Minibinder substitutions against the target TsaE

The target is tRNA threonylcarbamoyladenosine biosynthesis protein TsaE, from Actinomycetota.

Target sequence: MGRCNWHHWLRNCVWNRSSCISEISVIDLQSRSISDTHAIAGAIAAVVRPRDVIVLAGEMGAGKTAFTVGFTRALGVSEDDQVSSPTFTLVHSYNSGRIPVLHADLYRLNSLSEVADLGLREQVDLGAVALIEWGDVASEVIGDALTIELRHDDDDDDARDITISVEGHGWDSRWDKLRESLRQWSTQ

Starting binder: QRRLTPEEKALREVRQLAEEYRARGVELEFALALLRGRLRHPRRFRRFSPEEKEDLVRRFEEFLAAQ

Co-folded model of the target and the binder:
């Protein structure tokens, strides 16, 4: 019930549960080509589990579609399934791979009830992996997630700076394996 | 032209988001959740303390209320 002090409620509900207390694990990478972005996505797909939520952040043209293609192909989704951003349809499902993928785009939504109406949580609970574009999100909206931000490089039009992060402990058992598999693209 | 400080860049971004969300009719609770998700970014806002992030939230609310 967040009604004593609106600013106090927001600070205590968000920062105490997520940002102010939780540890954040981070991997910084650079992709120099669409092929690199596909391979990075494949490394993440190799360690993904049913019920994982993955958030794709980044401006238009930053490589979110290339990442999605690499990710879904690494899970065995058929090349005949046309992977595309679901911006206008809101949700696509890809069911031909080893784990069902819910591919969603939240950019055009305006309310928590619209997000709830997509049924993403229910499908994730049934074993799907959610891959969510434009989900720069508090845990109250989508839940805990692995976040992948793609950014254009200021000095190289073909390069993308990629930050992979997770708050909390949901990836602890697989984080070191993921980091090692990504080492060739690491900027650290 | 003068370069913006990190604080000035953050405030500009927060203002632009508020203007966009107001124009789209984003509900206040959802707009605040989206802002907080953005403020948790591991690089872009990591330099800001919890108190500074709270000030950005307060400014965002002011921008949303602006007509």
């Amino acid at each position: 019930m967040g009604r004593c002090n609106w600013h106090h409620w927001l600070r205590n509900c968000v920062w105490n549960r997520s940002s102010c207390i939780s540890e954040i694990s981070v991997i910084d990478l650079q992709s120099r080509s669409i092929s690199d972005t596909h391979a990075i996505a494949g490394a993440i797909a190799a360690v993904v589990r049913p019920r994982d939520v993955i958030v794709l952040a980044g401006e238009m043209g930053a490589g979110k579609t290339a990442f999605t293609v690499g990710f879904t192909r690494a899970l065995g989704v058929s090349e005949d399934d046309q992977v595309s951003s679901p911006t206008f349809t809101l949700v696509h499902s890809y069911n031909s791979g080893r784990i069902p993928v819910l591919h969603a785009d939240l950019y055009r939504l305006n309310s928590l009830s619209e997000v709830a109406d997509l049924g993403l949580r229910e499908q994730v609970d049934l074993g799907a992996v959610a891959l969510i574009e434009w989900g720069d999100v508090a845990s109250e909206v989508i839940g805990d997630a692995l976040t992948i931000e793609l950014r254009h490089d200021d000095d190289d039009d073909d390069a993308r700076d990629i930050t992979i992060s997770v708050e909390g402990h949901g990836w602890d058992s697989r984080w070191d394996k993921l980091r090692e598999s990504l080492r060739q693209w690491s900027t650290q | 032209q003068r370069r913006l400080t990190p604080e000035e860049k953050a405030l500009r971004e927060v203002r632009q988001l508020a203007e966009e969300y107001r124009a789209r009719g984003v509900e206040l609770e959802f707009a605040l959740a989206l802002l907080r998700g953005r403020l948790r970014h591991p690089r872009r806002f990591r330099r800001f303390s919890p108190e500074e992030k709270e000030d950005l939230v307060r400014r965002f609310e002011e921008f949303l209320a602006a007509q």

Everything below, structures and outcomes alike, is computed, resting on a model's own score for the interface; nothing has been measured.

1. If we put glutamate in place of Leu32, isoleucine in place of Ala33, phenylalanine in place of Leu39 and tyrosine in place of Arg40, do we lose affinity? Yes, predicted affinity falls a long way, and the starting design remains the running best. All four residues lie in the binder's second helix, but only Arg40 holds the target, through a salt bridge with its Glu167. Tyrosine has no charge to keep that bridge. The model no longer places the binder with confidence, so the blame can't be divided among the four.

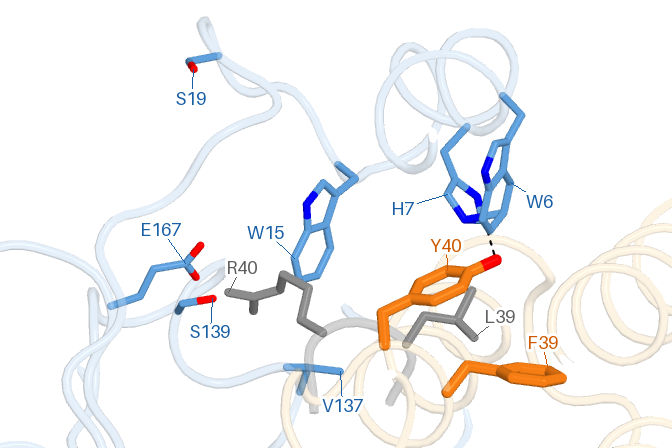
Tyrosine in place of Arg40 and phenylalanine in place of Leu39, near target residues Trp15, Val137 and Glu167, with the old side chains gray, the new ones orange and the target's blue. Each close-up shows one of several predicted models, with close polar atoms joined by dashes; a bond that most other predictions lack is treated as absent in the text.

2. Explain whether the variant with serine in place of Leu34 gains or loses affinity for the target compared with the running best. It is predicted to gain affinity, and it becomes the running best. Leu34, in the second helix, packs against the target's Val137. Serine only grazes Val137 and its neighbor Asp136, while the binder's His41 picks up packing on Thr163. Perhaps a small polar side chain is simply more at ease beside the charged Asp136 than leucine is.

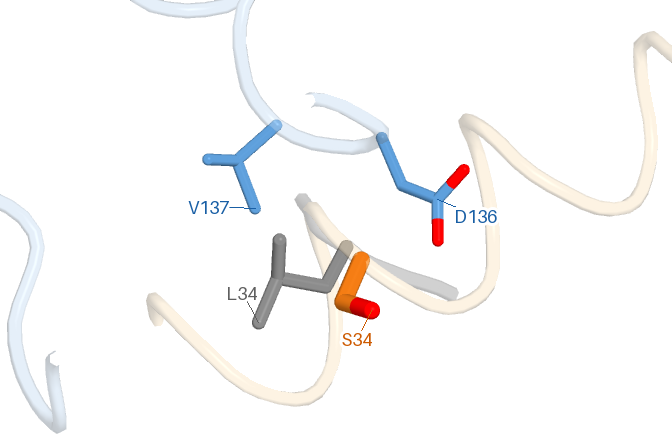
Serine in place of Leu34, beside target residues Asp136 and Val137.

3. Can you tell me, please, whether binding to the target gets worse or better with tyrosine in place of Arg36? Most likely neither: the prediction is about level, and the running best stays. Arg36, in the second helix, lightly touches the target's Leu10. Tyrosine packs more fully, on Trp9, Leu10 and Val14. The extra aromatic contact may be offset by the loss of arginine's charge.

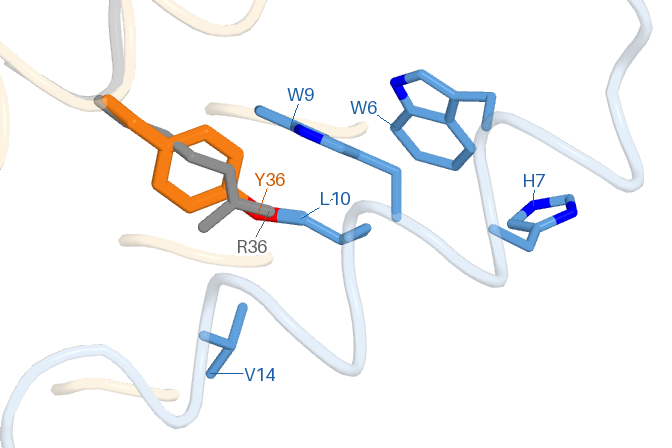
Tyrosine in place of Arg36, near target residues Trp9, Leu10 and Val14.

4. Could you possibly give me your verdict on aspartate in place of Glu20, tryptophan in place of Phe30, leucine in place of Arg36 and aspartate in place of Glu61: a help, a hindrance, or neither for binding the target? A hindrance, and a large one by prediction; the substitutions are dropped. Phe30, in the second helix, is the big contact here, packing on the target's Leu109, Asn110, Ser111, Leu112, Val115 and Val137. Glu20 and Arg36 make only slight contacts, and Glu61 none that lasts. With all four changed, the model finds no placement it trusts. Tryptophan may be too bulky where phenylalanine fits, though the trial doesn't isolate it.

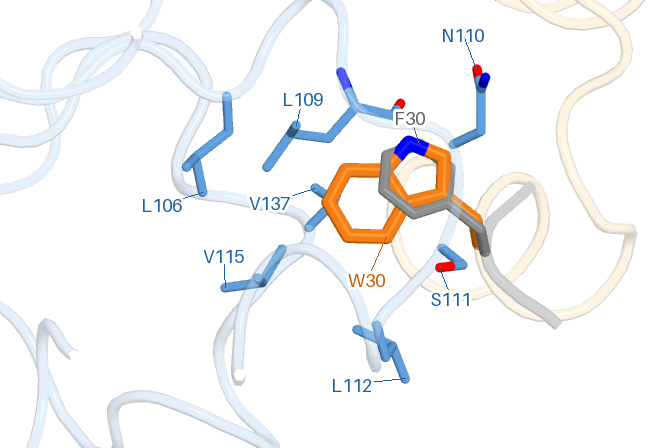
Tryptophan in place of Phe30, among target residues Leu109, Leu112, Val115 and Val137.

5. Relative to the running best, would asparagine in place of Phe30 and methionine in place of Ala33 be expected to raise or lower binding to the target? Lower it, most likely, and by a lot, so the running best stands. Phe30 packs on the same mostly greasy stretch of the target, from Leu109 to Val115 and on to Val137, and Ala33, one helical turn along, packs on Val137 and Glu140. Asparagine is polar and smaller, a poor match for those leucines and valines. Again the model gives no dependable pose, and methionine may share the blame.

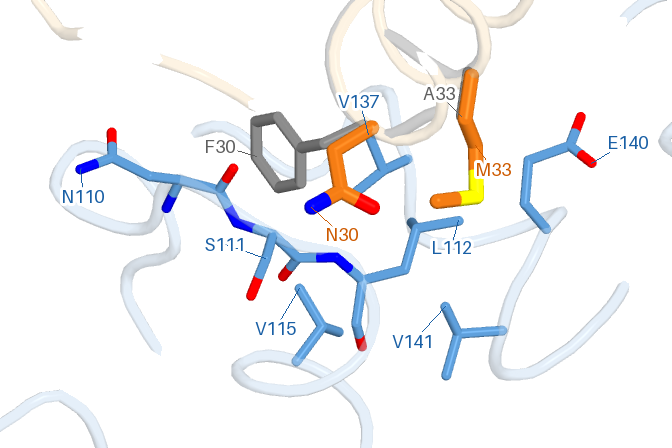
Asparagine in place of Phe30 and methionine in place of Ala33, laid onto the earlier design's pose near target residues Leu112, Val115 and Val137.

6. If we put valine in place of Glu27, do we lose affinity? Yes, predicted affinity falls steeply, and glutamate is kept. Glu27 sits in the loop between the first two helices, where its backbone pairs with that of the target's Asn110 and its side chain packs on Ser111. Valine keeps both contacts, and the binder's Ser34 even gains a hydrogen bond to Asp136. The listed contacts therefore don't explain the drop; the obvious chemical difference is the lost negative charge.

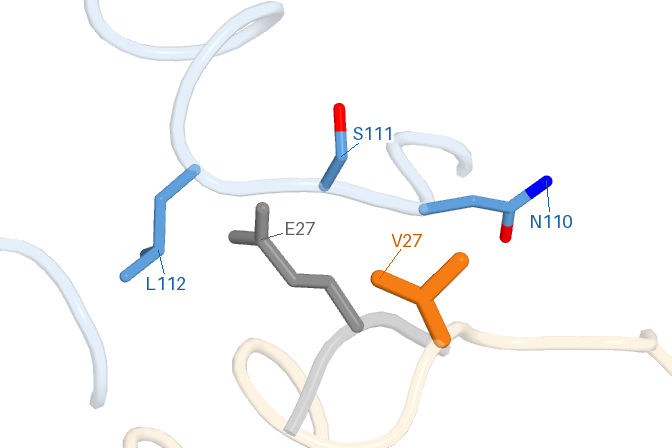
Valine in place of Glu27, near target residues Asn110, Ser111 and Leu112.

7. Explain whether the variant with aspartate in place of Glu27, phenylalanine in place of Arg36, glycine in place of Arg40 and serine in place of Arg44 gains or loses affinity for the target compared with the running best. It is predicted to lose a great deal, and none of the four is carried forward. In the running best, Arg40 forms a salt bridge with the target's Glu140, and Arg44, in the loop after the second helix, forms one with Glu149. Neither glycine nor serine carries a charge to replace them, which may be why the confident pose disappears. Which substitution matters most stays open.

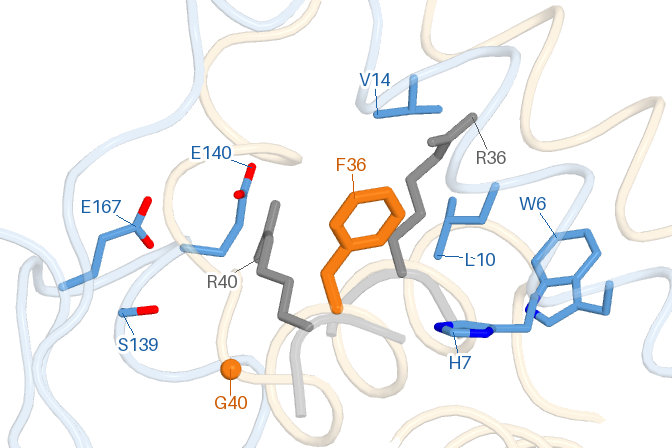
Glycine in place of Arg40 and phenylalanine in place of Arg36, near target residues Leu10, Glu140 and Glu167.

8. Can you tell me, please, whether binding to the target gets worse or better with arginine in place of Pro42 and isoleucine in place of Arg46? Better, most likely, and by a wide margin; this pair becomes the running best. Both residues are in the loop between the second and third helices. Pro42 packs on the target's Ile24, Val26 and Ser165, while Arg46 has no steady contact. Arg42 instead forms a salt bridge with Asp136 and packs on Ala57 and Glu149, and Ile46 packs on Ile24. Other contacts move too: Arg38 gives up its salt bridge with Asp136, and His41 leaves Glu149 for Thr147, Ser165 and Val166. Charge facing acid and grease facing grease is a likely reason, shared between the two.

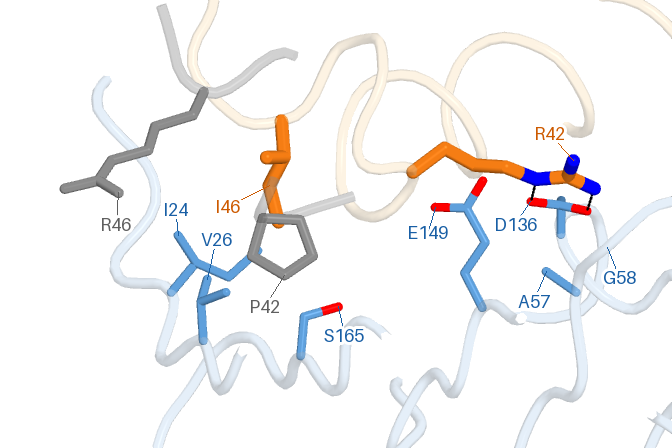
Arginine in place of Pro42 and isoleucine in place of Arg46, with the old binder laid onto the new pose, near target residues Ile24, Asp136 and Glu149.

9. Could you possibly give me your verdict on phenylalanine in place of Val26: a help, a hindrance, or neither for binding the target? Neither, really; predicted binding is about the same, and Val26 stays for now. In the loop after the first helix, both side chains pack on the target's Asn110. Around them, Arg24 loses hydrogen bonds to Asn110 and to the backbone of Leu109 but packs on Tyr107, and the backbone of Gly25 gains a hydrogen bond to Asn110. Arg42 adds a salt bridge with Glu149 as His41 loses its hydrogen bond to Ser165. The gains and losses may roughly cancel.

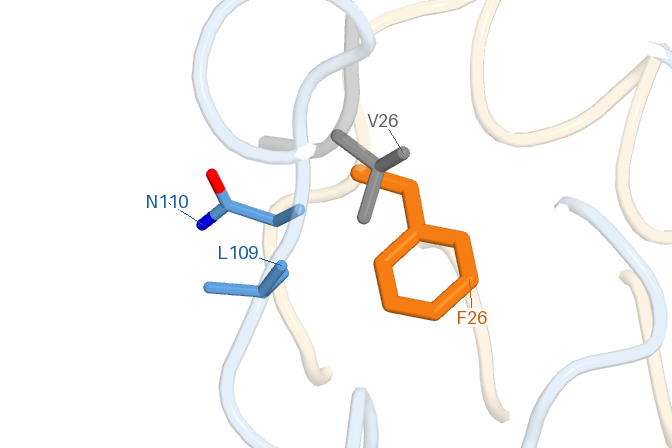
Phenylalanine in place of Val26, near target residues Leu109 and Asn110.

10. Relative to the running best, would leucine in place of Lys9, alanine in place of Gly37, tyrosine in place of Arg42 and alanine in place of Ile46 be expected to raise or lower binding to the target? Lower it sharply, most likely, so the running best is unchanged. The binder shifts on the target. Tyr42 still packs on Ala57 and Glu149 but has only a hydrogen bond to Asp136 where Arg42 had a salt bridge, and Ala46 is too short to keep Ile46's packing on Ile24. New contacts to Asp136 from Ser34, Ala37 and Arg38 don't make up for this in the prediction. Lys9 has no steady contact before or after.

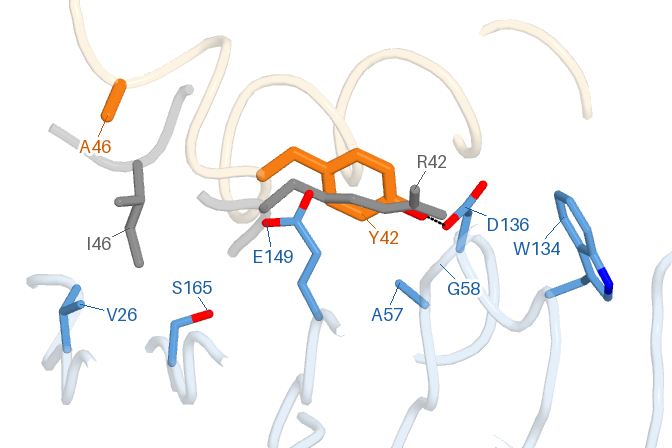
Tyrosine in place of Arg42 and alanine in place of Ile46, near target residues Val26, Ala57, Asp136 and Glu149.

11. If we put tyrosine in place of Glu20, arginine in place of Glu27, aspartate in place of Arg40 and glutamine in place of Arg42, do we lose affinity? Yes, the predicted loss is large, and all four are set aside. Arg40 bridges the target's Asp144 and Glu167, and Arg42 bridges Asp136. Aspartate would bring a negative charge toward two others, and glutamine has no charge at all. Glu27's contacts with Asn110, Ser111 and the backbone of Leu112 are also at stake. No trustworthy pose remains to show which loss counts most.

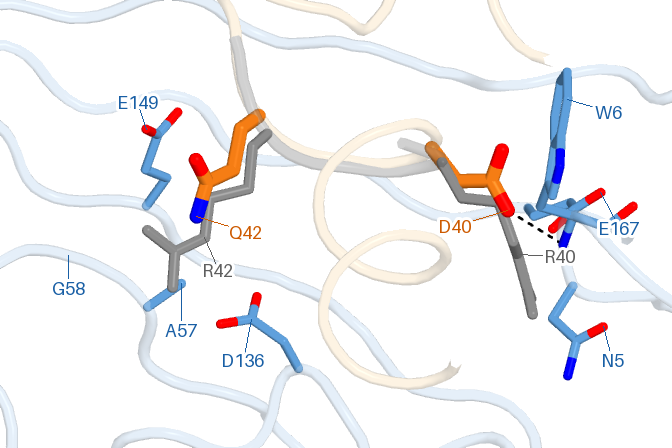
Aspartate in place of Arg40 and glutamine in place of Arg42, near target residues Ala57, Asp136, Glu149 and Glu167.

12. Explain whether the variant with asparagine in place of Gly25 gains or loses affinity for the target compared with the running best. It is predicted to lose affinity heavily, and glycine stays. Gly25 lies in the tight stretch between Arg24 and Val26 and has no steady contact of its own with the target, so contacts don't account for the result. Asparagine adds a side chain where glycine has none, and the loop may not have room for it. The model's confidence in the pose goes with it.

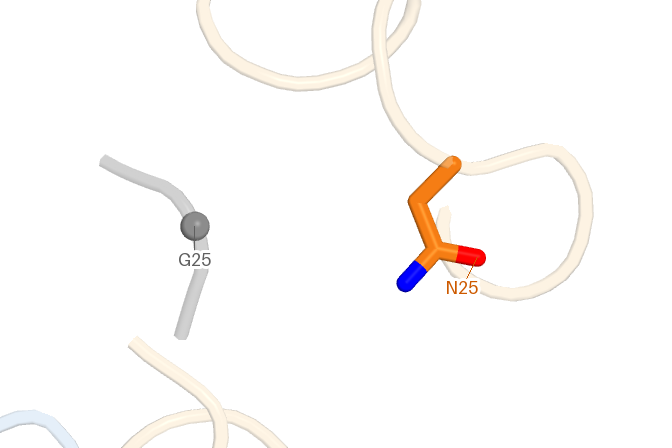
Asparagine in place of Gly25, laid onto the earlier design's pose, with no target residue close enough to be drawn.

13. Can you tell me, please, whether binding to the target gets worse or better with asparagine in place of Gly25 and glycine in place of Asp55? Much worse, most likely, and the running best holds. Asp55, in the third helix, has no steady contact with the target, and neither does Gly25. Asparagine at position 25 is already enough to lose the confident pose by itself, so this trial says little about glycine at position 55, except that it doesn't rescue the binder.

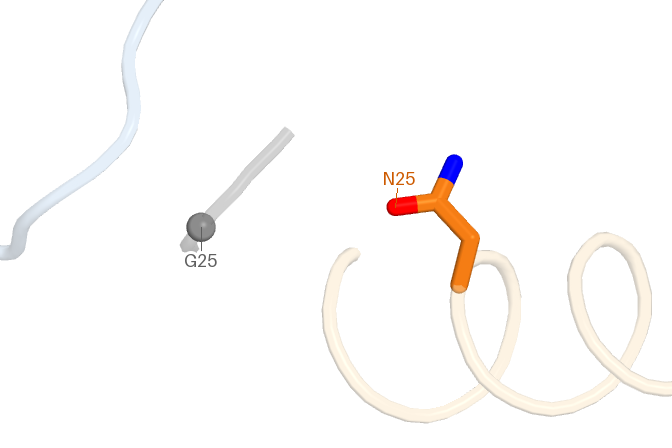
Asparagine in place of Gly25, here in the variant that also changes Asp55, laid onto the earlier design's pose with no target residue near enough to draw.

14. Could you possibly give me your verdict on leucine in place of Val26, lysine in place of Arg36, histidine in place of Arg40 and threonine in place of Arg42: a help, a hindrance, or neither for binding the target? A hindrance, by prediction, though the pose survives; the running best is kept. Leu26 still packs on the target's Asn110, and Lys36 just reaches Glu140. His40 trades salt bridges with Asp144 and Glu167 for packing on Ile24. Thr42 keeps Glu149 but loses Ala57 and the salt bridge with Asp136, which Arg38 takes up instead. The loss of charge facing the target's acids is a plausible cause, though not one that can be pinned to a single position.

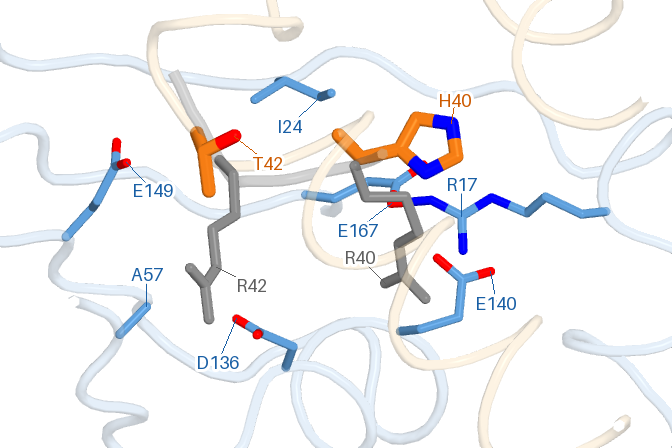
Histidine in place of Arg40 and threonine in place of Arg42, near target residues Ile24, Asp136, Glu149 and Glu167.

15. Relative to the running best, would tyrosine in place of Arg42 and tyrosine in place of Arg43 be expected to raise or lower binding to the target? Lower it, most likely, and severely; both arginines stay. Tyr42 keeps only a hydrogen bond to the target's Asp136. Arg43 has a salt bridge with Asp28, a backbone hydrogen bond to Glu149 and packing on Arg151, and Tyr43 has no steady contact at all. The binder shifts, and Ile46 comes away from Ile24. Losing two positive charges next to acidic residues probably hurts.

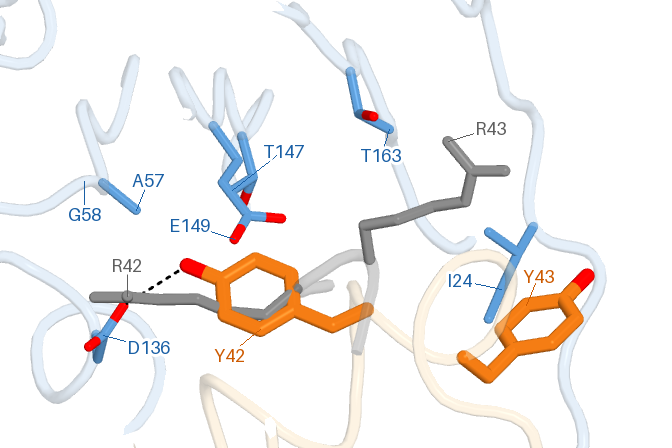
Tyrosine in place of both Arg42 and Arg43, near target residues Ala57, Asp136 and Glu149.

16. If we put histidine in place of Arg47, do we lose affinity? No, predicted affinity is about the same, and the running best carries on with arginine. Arg47, in the loop before the third helix, forms a salt bridge with the target's Asp28, and histidine makes no steady contact. Arg43 also bridges Asp28 in the running best, which may be why this loss costs so little.

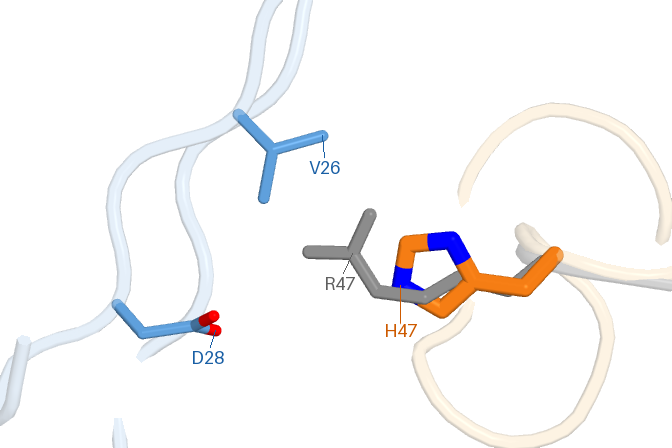
Histidine in place of Arg47, near target residues Val26 and Asp28.

17. Explain whether the variant with phenylalanine in place of Val26, phenylalanine in place of Arg40, histidine in place of Arg42 and glycine in place of Asp55 gains or loses affinity for the target compared with the running best. It is predicted to gain affinity, and it takes over as the running best. Phe40 gives up the salt bridges with Asp144 and Glu167 but packs on Trp15, Ile24 and Glu167. His42 replaces a salt bridge with hydrogen bonds to Asp136 and Glu149, still packing on Ala57. Phe26 stays on Asn110, and position 55 remains without contact. An aromatic ring against Trp15 and Ile24 may help, but the four substitutions come as a set.

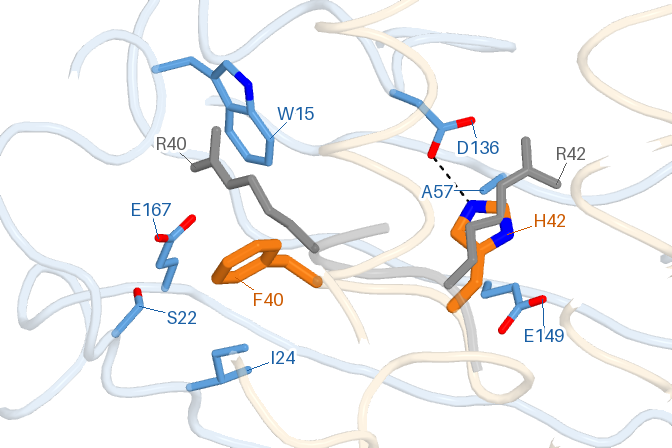
Phenylalanine in place of Arg40 and histidine in place of Arg42, near target residues Trp15, Ile24, Asp136 and Glu149.

18. Can you tell me, please, whether binding to the target gets worse or better with glutamine in place of Arg24, lysine in place of Glu27, proline in place of Glu54 and aspartate in place of Glu61? Far worse, most likely, and the running best is untouched. Arg24, at the end of the first helix, hydrogen-bonds to the backbone of the target's Tyr107, packs on that residue and offers its own backbone to Asn110. Glu27 pairs with Asn110 and packs on Ser111. Glu54 has no steady contact, and Glu61 only brushes His7. Lysine reverses the charge at position 27, one possible cause among four, and no reliable pose is left to judge by.

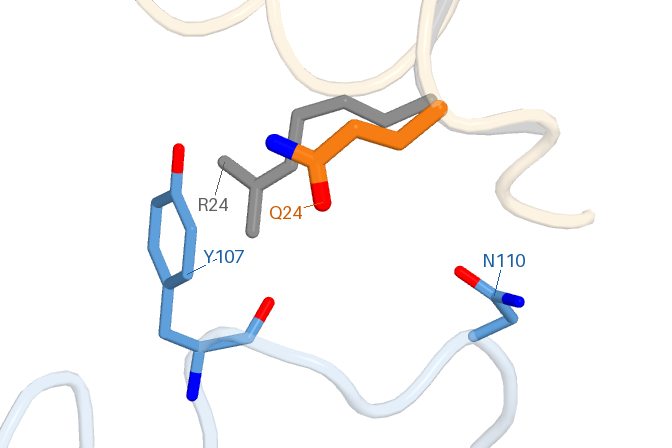
Glutamine in place of Arg24, near target residues Tyr107 and Asn110.

The overall best is the variant from trial 17, predicted to bind far better than the starting design.

Final binder: QRRLTPEEKALREVRQLAEEYRARGFELEFALASLRGRLFHHRRFIRFSPEEKEGLVRRFEEFLAAQ

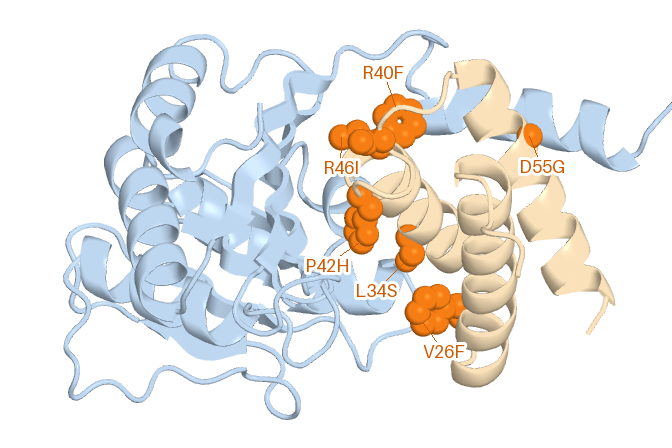
The whole final complex, with the target pale blue, the binder pale orange and the side chains that differ from the start shown as orange spheres.

What does this target want from a binder? The predictions favor an anchor at position 30, where phenylalanine packs on Leu109, Leu112 and Val137; the variants with tryptophan or asparagine there both fail, though in company. They favor keeping Gly25 and Glu27, since a single substitution at either is costly, and a small polar residue at position 34. Position 26 tolerates valine or phenylalanine on Asn110.

Position 42 needs a side chain that can engage Asp136 and Glu149: arginine and histidine appear in the improved designs, while tyrosine, glutamine and threonine appear only in weaker ones. Position 40 suits phenylalanine in the final set, but the variants with tyrosine, glycine, aspartate or histidine fare worse, each alongside other changes. Isoleucine at position 46 gives Ile24 a greasy partner, and Arg43 is best kept facing Asp28. Arg47 looks more replaceable. The things to avoid are bulk at position 25, loss of the negative charge at position 27 and, more tentatively, stripping positive charge from the loop that faces the target's acidic residues.